Q: The target is subunit I of NAD(P)H-quinone oxidoreductase, a bacterial sequence annotated as chloroplastic, and possibly just one domain of the protein. The binder is a nanobody, numbered sequentially rather than by an antibody scheme.

Target: MSKIIIDKDRCKGCGLCIEVCPKKVLFFDNDSVNVLGYHPVAAKEGCIACGFCATMCPDVVFTIYREEKGGK

Starting nanobody: QVQLVESGGGVVQPGRSLRLSCAASGFTSKYAMEGWYRQAPGKQRELVASIMDFVGRINYADSVKGRFTISRDNSKNTMYLQMNSLKPEDTAVYYCAKIMVDEDYNPYDYWGQGTQVTVSS

Backbone model:
Amino acid sequence: MSKIIIDKDRCKGCGLCIEVCPKKVLFFDNDSVNVLGYHPVAAKEGCIACGFCATMCPDVVFTIYREEKGGK
Amino acid sequence: QVQLVESGGGVVQPGRSLRLSCAASGFTSKYAMEGWYRQAPGKQRELVASIMDFVGRINYADSVKGRFTISRDNSKNTMYLQMNSLKPEDTAVYYCAKIMVDEDYNPYDYWGQGTQVTVSS
């Protein structure tokens, strides 16, 4: 099971994660402002747990859980 | 089928340098991340450095910034990790890895067998 956890309070709105997401599930939540004063990133359905966003993020916003594809 | 072949590990004294190589063979994908991970005894595996070709970006763990350099030679399909100013804390098994997302958006992870780096006086 793929799982993505977003720490919105760390997000500075740089957009690097959005750029690297193959499924384009990441976007800025323009209806909210985090404690740093930025519109944080949010995710919609469809994450494949590739981990690219976590690799790119300079502010440690993402935690990705994935299982090995042995069971499907 | 992707194969990753690591080389360059060994035993060195603190302050010395090593260069790891990871030769890749097999097919590739538009979306790929290549990188080096390490795992020390009793610790969790951690990302050391990574390259994402499709955006042209490189990342480093804070513990290695300024000492380690990742690079890639596209003509040889080989990734390198230059490790300078080695410390005993850098002692670990180093793995090269490649994460690809195929045209059907399935992620695949490929790992090398690992190469031991030991920094000891």

Where is the site?

A: Every structure and binding outcome here is computed rather than measured. The modelled site is a largely hydrophobic patch around target F52, which binder Y31, M33, M52, F54, I99 and V101 surround. CDR2 also covers the target's helical residues L16, V20, T55 and M56. CDR3 lies against target loop residues P22, K23, I48 and C50, and its D109 forms a salt bridge with target R66.

Q: What does M52I+M100E+P107V do to binding?

A: Neutral, by prediction. In CDR2, isoleucine keeps methionine's contacts with target V20, F52 and M56 but loses T55. In CDR3, V107 adds target R66, V101 leaves target C50, and position 100 has no stable contact either way. These small trades may cancel, and the starting design remains the baseline.

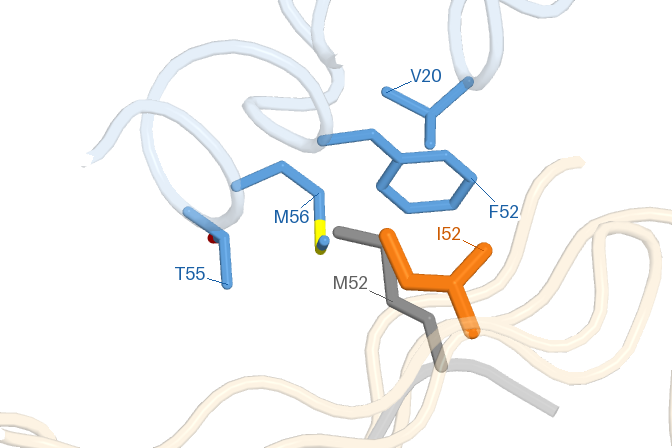
M52I beside target V20, F52, T55 and M56, with the old side chain gray, the new one orange and target residues blue. Each close-up shows one of several predicted models, with close polar atoms joined by dashes; some don't hold up in repeat predictions, and the text doesn't count them.

Q: If we make M33R, do we lose affinity?

A: Yes, predicted affinity falls. The CDR1 methionine rests against target F52. The arginine variant cannot be placed reliably, so no new contacts explain the drop, and the baseline stands.

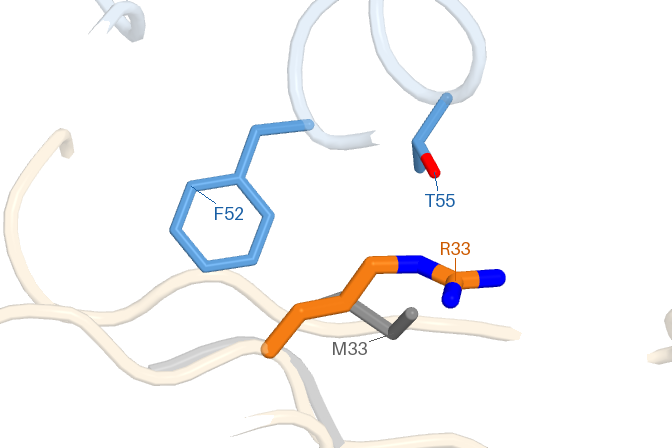
M33R with target F52 and T55.

Q: I only want variants that improve binding. Does A32L+F54E+P107I qualify?

A: It doesn't; predicted binding goes down. In the baseline, A32 grazes target F52, F54 covers target V20 and F52, and P107 meets target I48 and C50. The variant's placement is uncertain. Putting a carboxylate on a nonpolar patch is a plausible cost, though no edit is isolated.

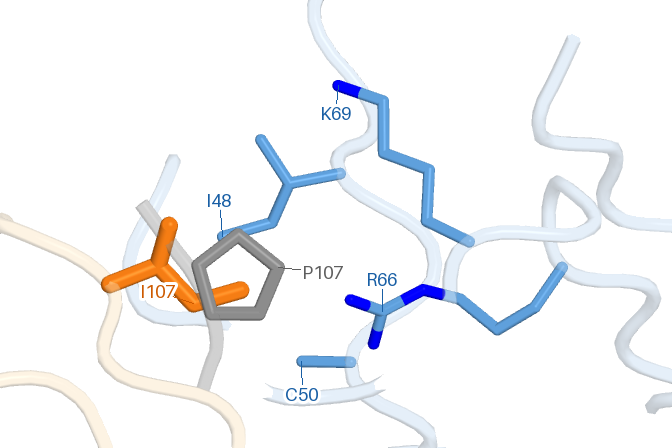
P107I with target I48, C50, R66 and K69.

Q: Does F27W make a better or a worse binder?

A: A better one, in the prediction. Phenylalanine at this CDR1 position has no lasting contact, whereas tryptophan lies against the target's last residue, K72, and hydrogen-bonds to its backbone. Binder D102 and E103 gain salt bridges to that lysine, and P107 gains a backbone hydrogen bond to target R66, although V101 loses target P22 and C50. The larger ring and its NH donor probably help secure the target's tail. This variant becomes the baseline.

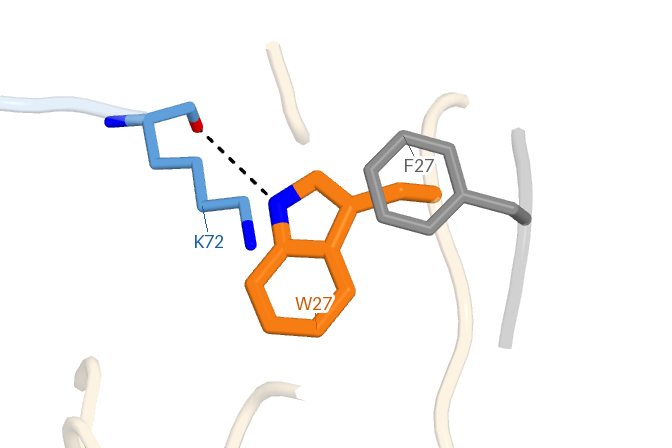
F27W with target K72.

Q: Does binding get worse or better with W27I+Y105W?

A: Worse, the prediction says. In CDR3, W105 touches target P22, K23 and I48 just as tyrosine does. I27, however, lets go of target K72, and the salt bridges to that lysine disappear along with the hydrogen bond from P107 to target R66. That points to position 27 as the likelier cause, and W27 stays.

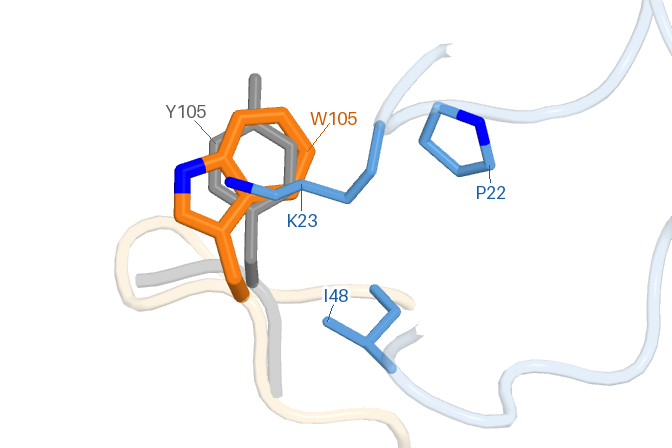
Y105W with target P22, K23 and I48.

Q: What is the effect of A32S+Y108D?

A: Strongly negative, as computed. Binder A32 only brushes target F52, while Y108 in CDR3 leans on target K72. Aspartate might seem a good partner for lysine, but it removes a ring that can support the lysine's long hydrocarbon stem. Without a dependable model of the variant, either edit could be responsible.

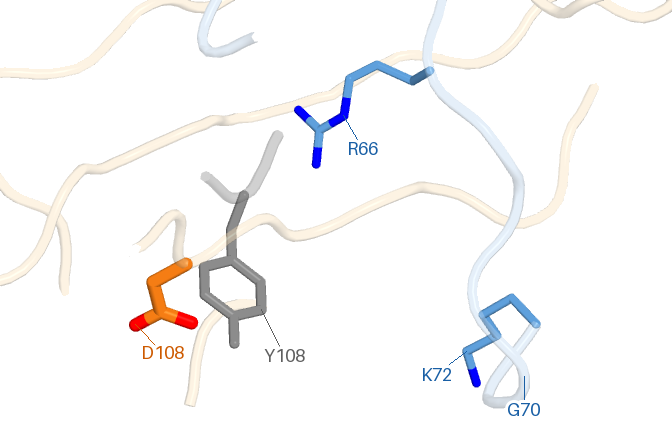
Y108D with target R66, G70 and K72.

Q: Do we lose affinity with M52I alone?

A: No, predicted affinity is kept. Isoleucine again holds target V20, F52 and M56 without T55. Binder N59 replaces R57 against target M56, and P107 loses its hydrogen bond to target R66. Either aliphatic side chain seems adequate here, and the baseline keeps methionine.

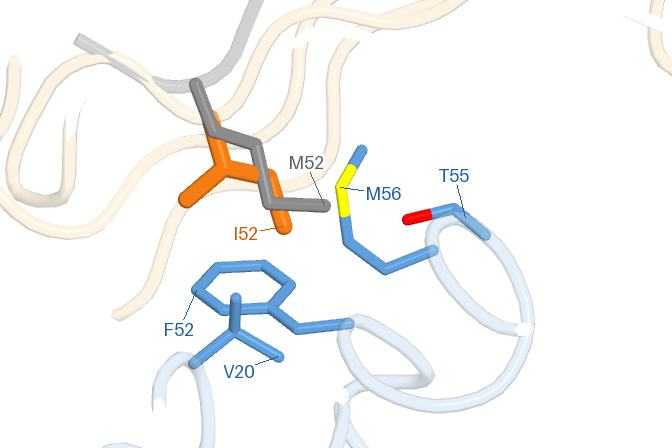
M52I with target V20, F52, T55 and M56.

Q: Does W27F+F54Y+M100Y qualify as an improvement?

A: It doesn't; modelled binding drops sharply. Y54 adds a hydrogen bond to the backbone of target V20, and Y100 just reaches target F52. But F27 releases target K72, the salt bridges from D102 and E103 go, and Y105 leaves target I48. Losing the tail probably outweighs the new bond, though the other edits may add to the damage.

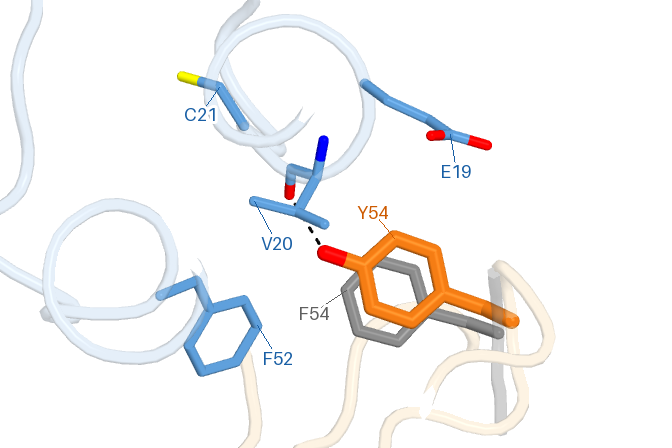
F54Y with target E19, V20, C21 and F52.

Q: Is the binder better or worse with M33R+P107V?

A: Better, by prediction. R33 keeps methionine's contacts with target F52 and T55 and adds a hydrogen bond to T55, as suits a long stem with a polar tip. V107 gives up the backbone hydrogen bond to target R66 but touches target I48 as well as C50 and R66. Nearby, Y108 reaches target K69, while D109 meets target E68 and pairs backbone to backbone with K69.

Since M33R alone does worse in the starting design, its value apparently depends on context, perhaps V107, W27 or both. Both edits enter the baseline.

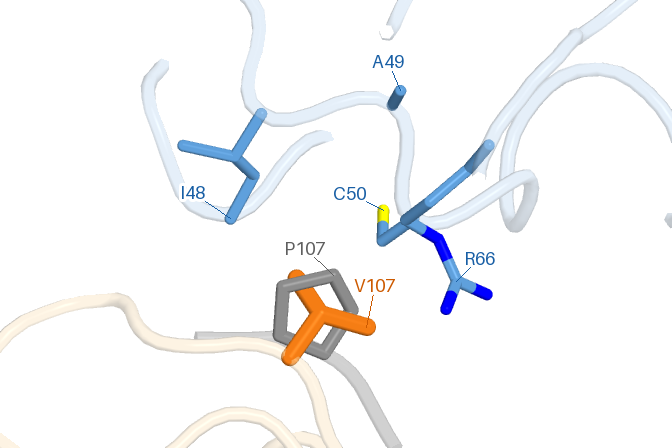
P107V with target I48, A49, C50 and R66.

Q: Which way does binding go with Y31V+R33G+E103Y?

A: It is expected to be far worse. Baseline Y31 sits against target P22, R33 holds target F52 and T55, and E103 lightly touches target K72. No trustworthy arrangement emerges for the variant, but shrinking both CDR1 side chains plausibly leaves the central patch poorly covered.

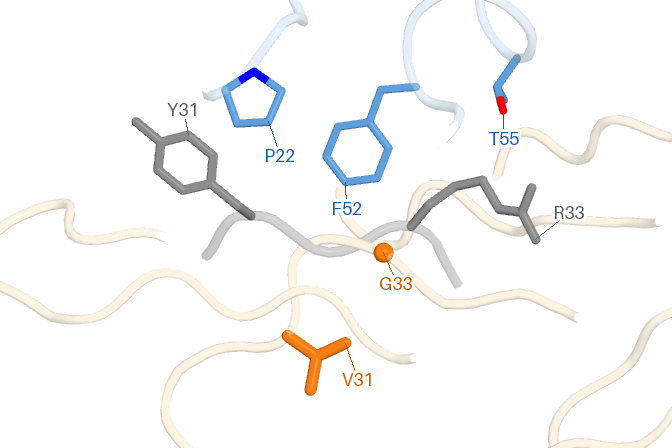
R33G and Y31V with target P22, F52 and T55.

Q: Briefly, what is the effect of D102Y+Y108E?

A: Very negative, in the prediction. These CDR3 edits remove the charge that pairs D102 with target K72 and the ring that Y108 lays against target K69 and K72. The new geometry is unresolved. Acid at position 108 again accompanies a large loss, though again alongside another edit.

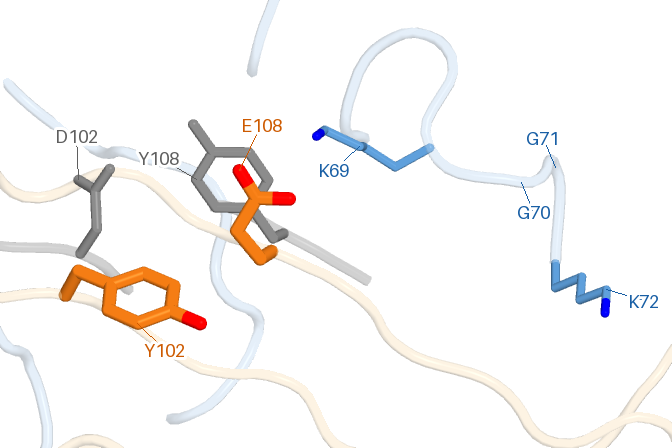
Y108E and D102Y with target K69, G70, G71 and K72.

Q: If we make M52I+F54Y+N59D, do we lose affinity?

A: No, we gain predicted affinity. In CDR2, I52 contacts target V20, F52 and T55, while V55 takes up target M56. Y54 keeps its ring on target V20 and F52 and hydrogen-bonds to the V20 backbone, something its added hydroxyl allows. D59 stays marginal, only skimming target T55. Binder R57 trades a salt bridge with target E19 for hydrogen bonds to the backbones of target T55 and M56.

The loop seems to settle more snugly as a whole, so no single edit earns the credit. All three join the baseline.

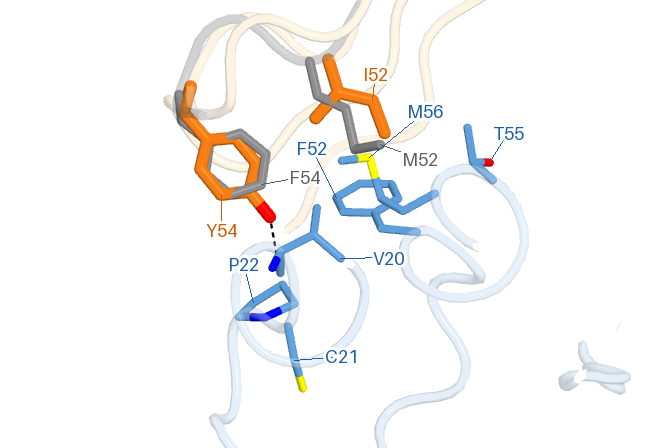
M52I and F54Y with target V20, C21, P22, F52, T55 and M56.

Q: Does A32P+D109E make the cut?

A: It doesn't; computed binding falls steeply. Baseline D109 forms a salt bridge with target R66 and hydrogen-bonds to target K69, despite the like charge of target E68 nearby. Glutamate's extra length may upset that fit, or proline may distort CDR1 beside target F52. The variant's structure is too uncertain to say which.

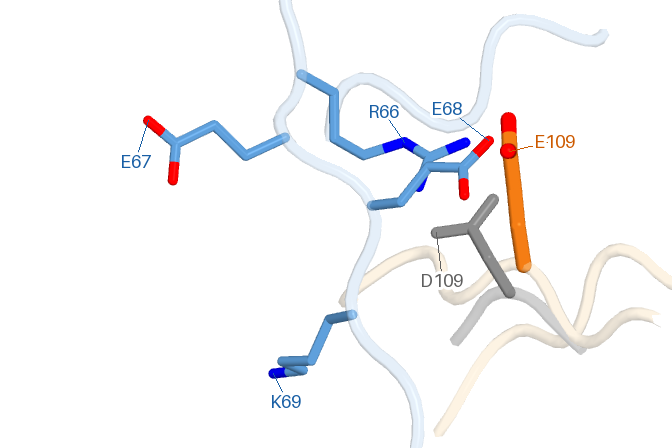
D109E laid onto the baseline's pose, with target R66, E67, E68 and K69.

Q: Does R57M+V101R give a better or a worse binder?

A: A much worse one, as predicted. Methionine lacks the side-chain donors that R57 can offer the backbone of target T55 and M56. Arginine at 101 brings bulk and charge where valine nestles against target I48 and F52. Both are reasonable suspects, with no reliable complex to separate them.

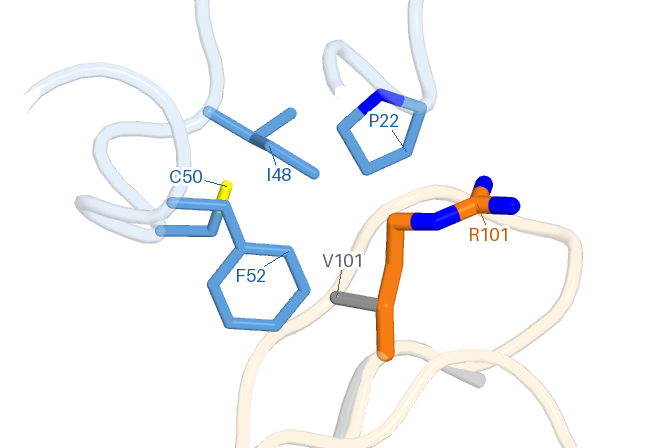
V101R laid onto the baseline's pose, with target P22, I48, C50 and F52.

Q: Does binding get worse or better with R33N+I52M+Y54F?

A: Far worse, in the model. N33 still touches target F52 and hydrogen-bonds to target T55, but no longer packs against that threonine. F54 loses the bond to target V20. Binder M52 reclaims target M56 as V55 leaves it, and R57 swaps its backbone bonds for target L16 and a salt bridge with E19. V101 regains target P22, but this apparently cannot offset undoing the CDR2 arrangement and shortening residue 33.

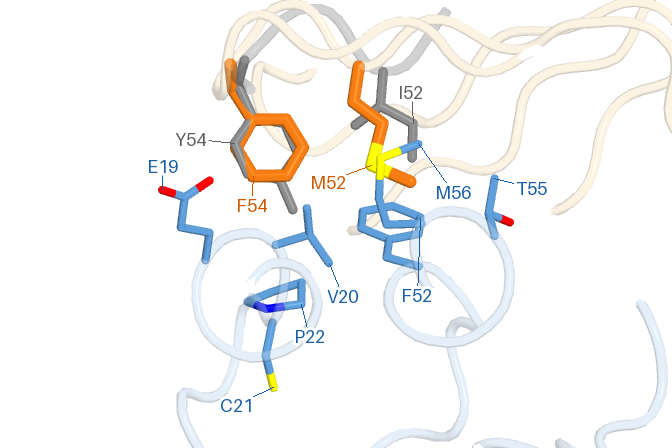
I52M and Y54F with target V20, F52, T55, M56 and their neighbors.

Q: What effect does I52Y+Y108W have?

A: A strongly negative one, by prediction. Y52 hydrogen-bonds to the backbones of target F52 and M56, yet V55 loses target V20 and M56, and R57 loses its bond to target T55 while turning to L16 and E19. W108 keeps target K69 but exchanges K72 for G70. The tyrosine may crowd its CDR2 neighbors, and the looser hold on the terminal lysine may also matter.

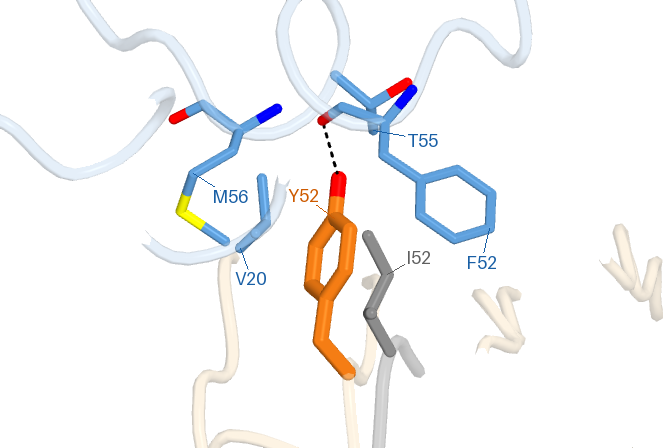
I52Y with target V20, F52, T55 and M56.

Q: Do we lose affinity with Y31W+Y105F?

A: No, modelled affinity is about the same. W31 still rests on target P22, and F105 on target P22, K23 and I48, suggesting that the rings matter more than the hydroxyls. Binder E103 loses its salt bridge to target K72 and Y110 leaves target G70, at little apparent cost. The baseline keeps both tyrosines.

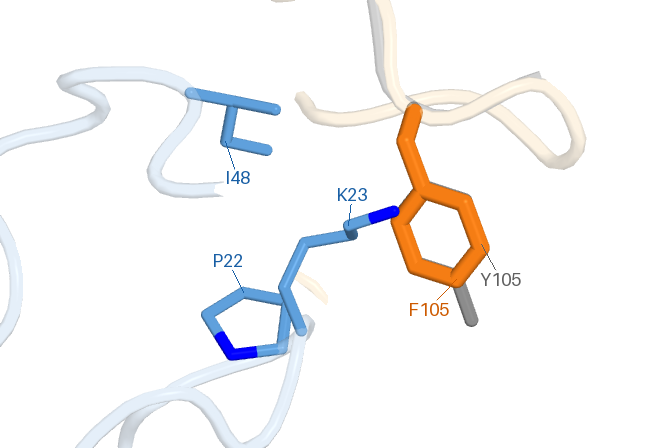
Y105F with target P22, K23 and I48.

Q: Does Y54E+I99L+D109L count as an improvement?

A: It doesn't; predicted binding goes down a long way. Y54E replaces the ring on target V20 and F52 with a charge, I99L reshapes a contact with target F52, and D109L removes the acid facing target R66. The variant finds no convincing placement, so blaming the charge changes is only an inference.

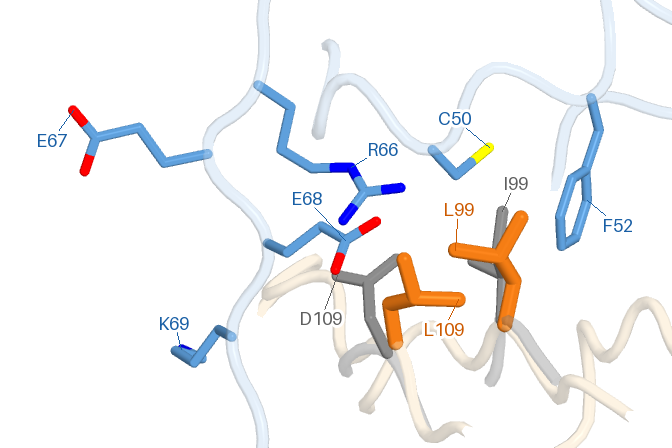
D109L and I99L laid onto the baseline's pose, with target C50, F52 and R66 through K69.

Q: Is the binder better or worse with V101K?

A: Far worse, by prediction, and here a single edit is responsible. The CDR3 valine fits against target I48 and F52. Where lysine would sit is unclear, but a long, charged side chain probably suits that nonpolar spot poorly, consistent with the variant containing V101R.

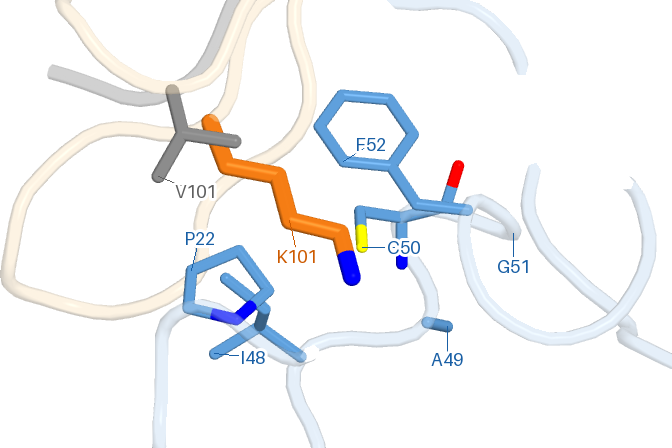
V101K laid onto the baseline's pose, with target P22 and I48 through F52.

Q: Which design is best overall?

A: The one carrying F27W+M33R+M52I+F54Y+N59D+P107V. It is predicted to bind far better than the start, and its interface is modelled with confidence.

Final nanobody: QVQLVESGGGVVQPGRSLRLSCAASGWTSKYAREGWYRQAPGKQRELVASIIDYVGRIDYADSVKGRFTISRDNSKNTMYLQMNSLKPEDTAVYYCAKIMVDEDYNVYDYWGQGTQVTVSS

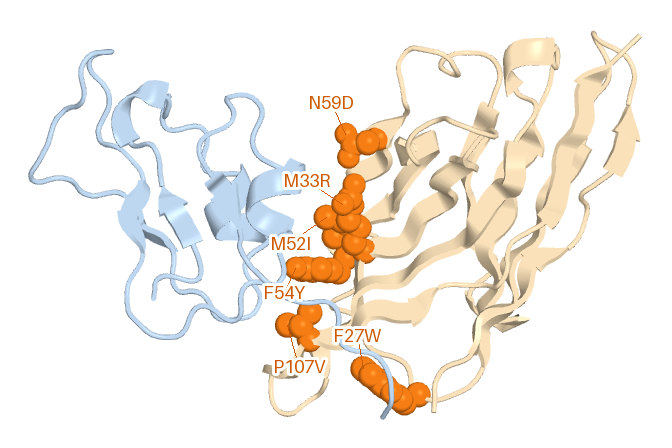
The whole final complex, with the target pale blue, the binder pale orange and side chains that differ from the start as orange spheres.

Q: What does this target want from a binder?

A: The predictions favor a close hydrophobic fit around target V20, I48 and F52, supplied by aliphatic side chains at binder positions 52, 99, 101 and 107 and a ring at 54. Around that core, they favor hydrogen bonds from binder R33, Y54 and R57, with the R33 and Y54 edits paying off only in combinations. Binder positions 31 and 105 seem to tolerate different aromatic rings against target P22.

They also favor a grip on the target's tail, from R66 to K72. Binder W27 is the clearest single gain, supported by the ring of Y108 and the acids D102, E103 and D109.

They disfavor lysine at binder position 101 most directly. Less certainly, because the edits come in groups, they disfavor arginine there, acids at 54 or 108, a bulky ring at 52, a short side chain at 33, and replacing W27 or D109.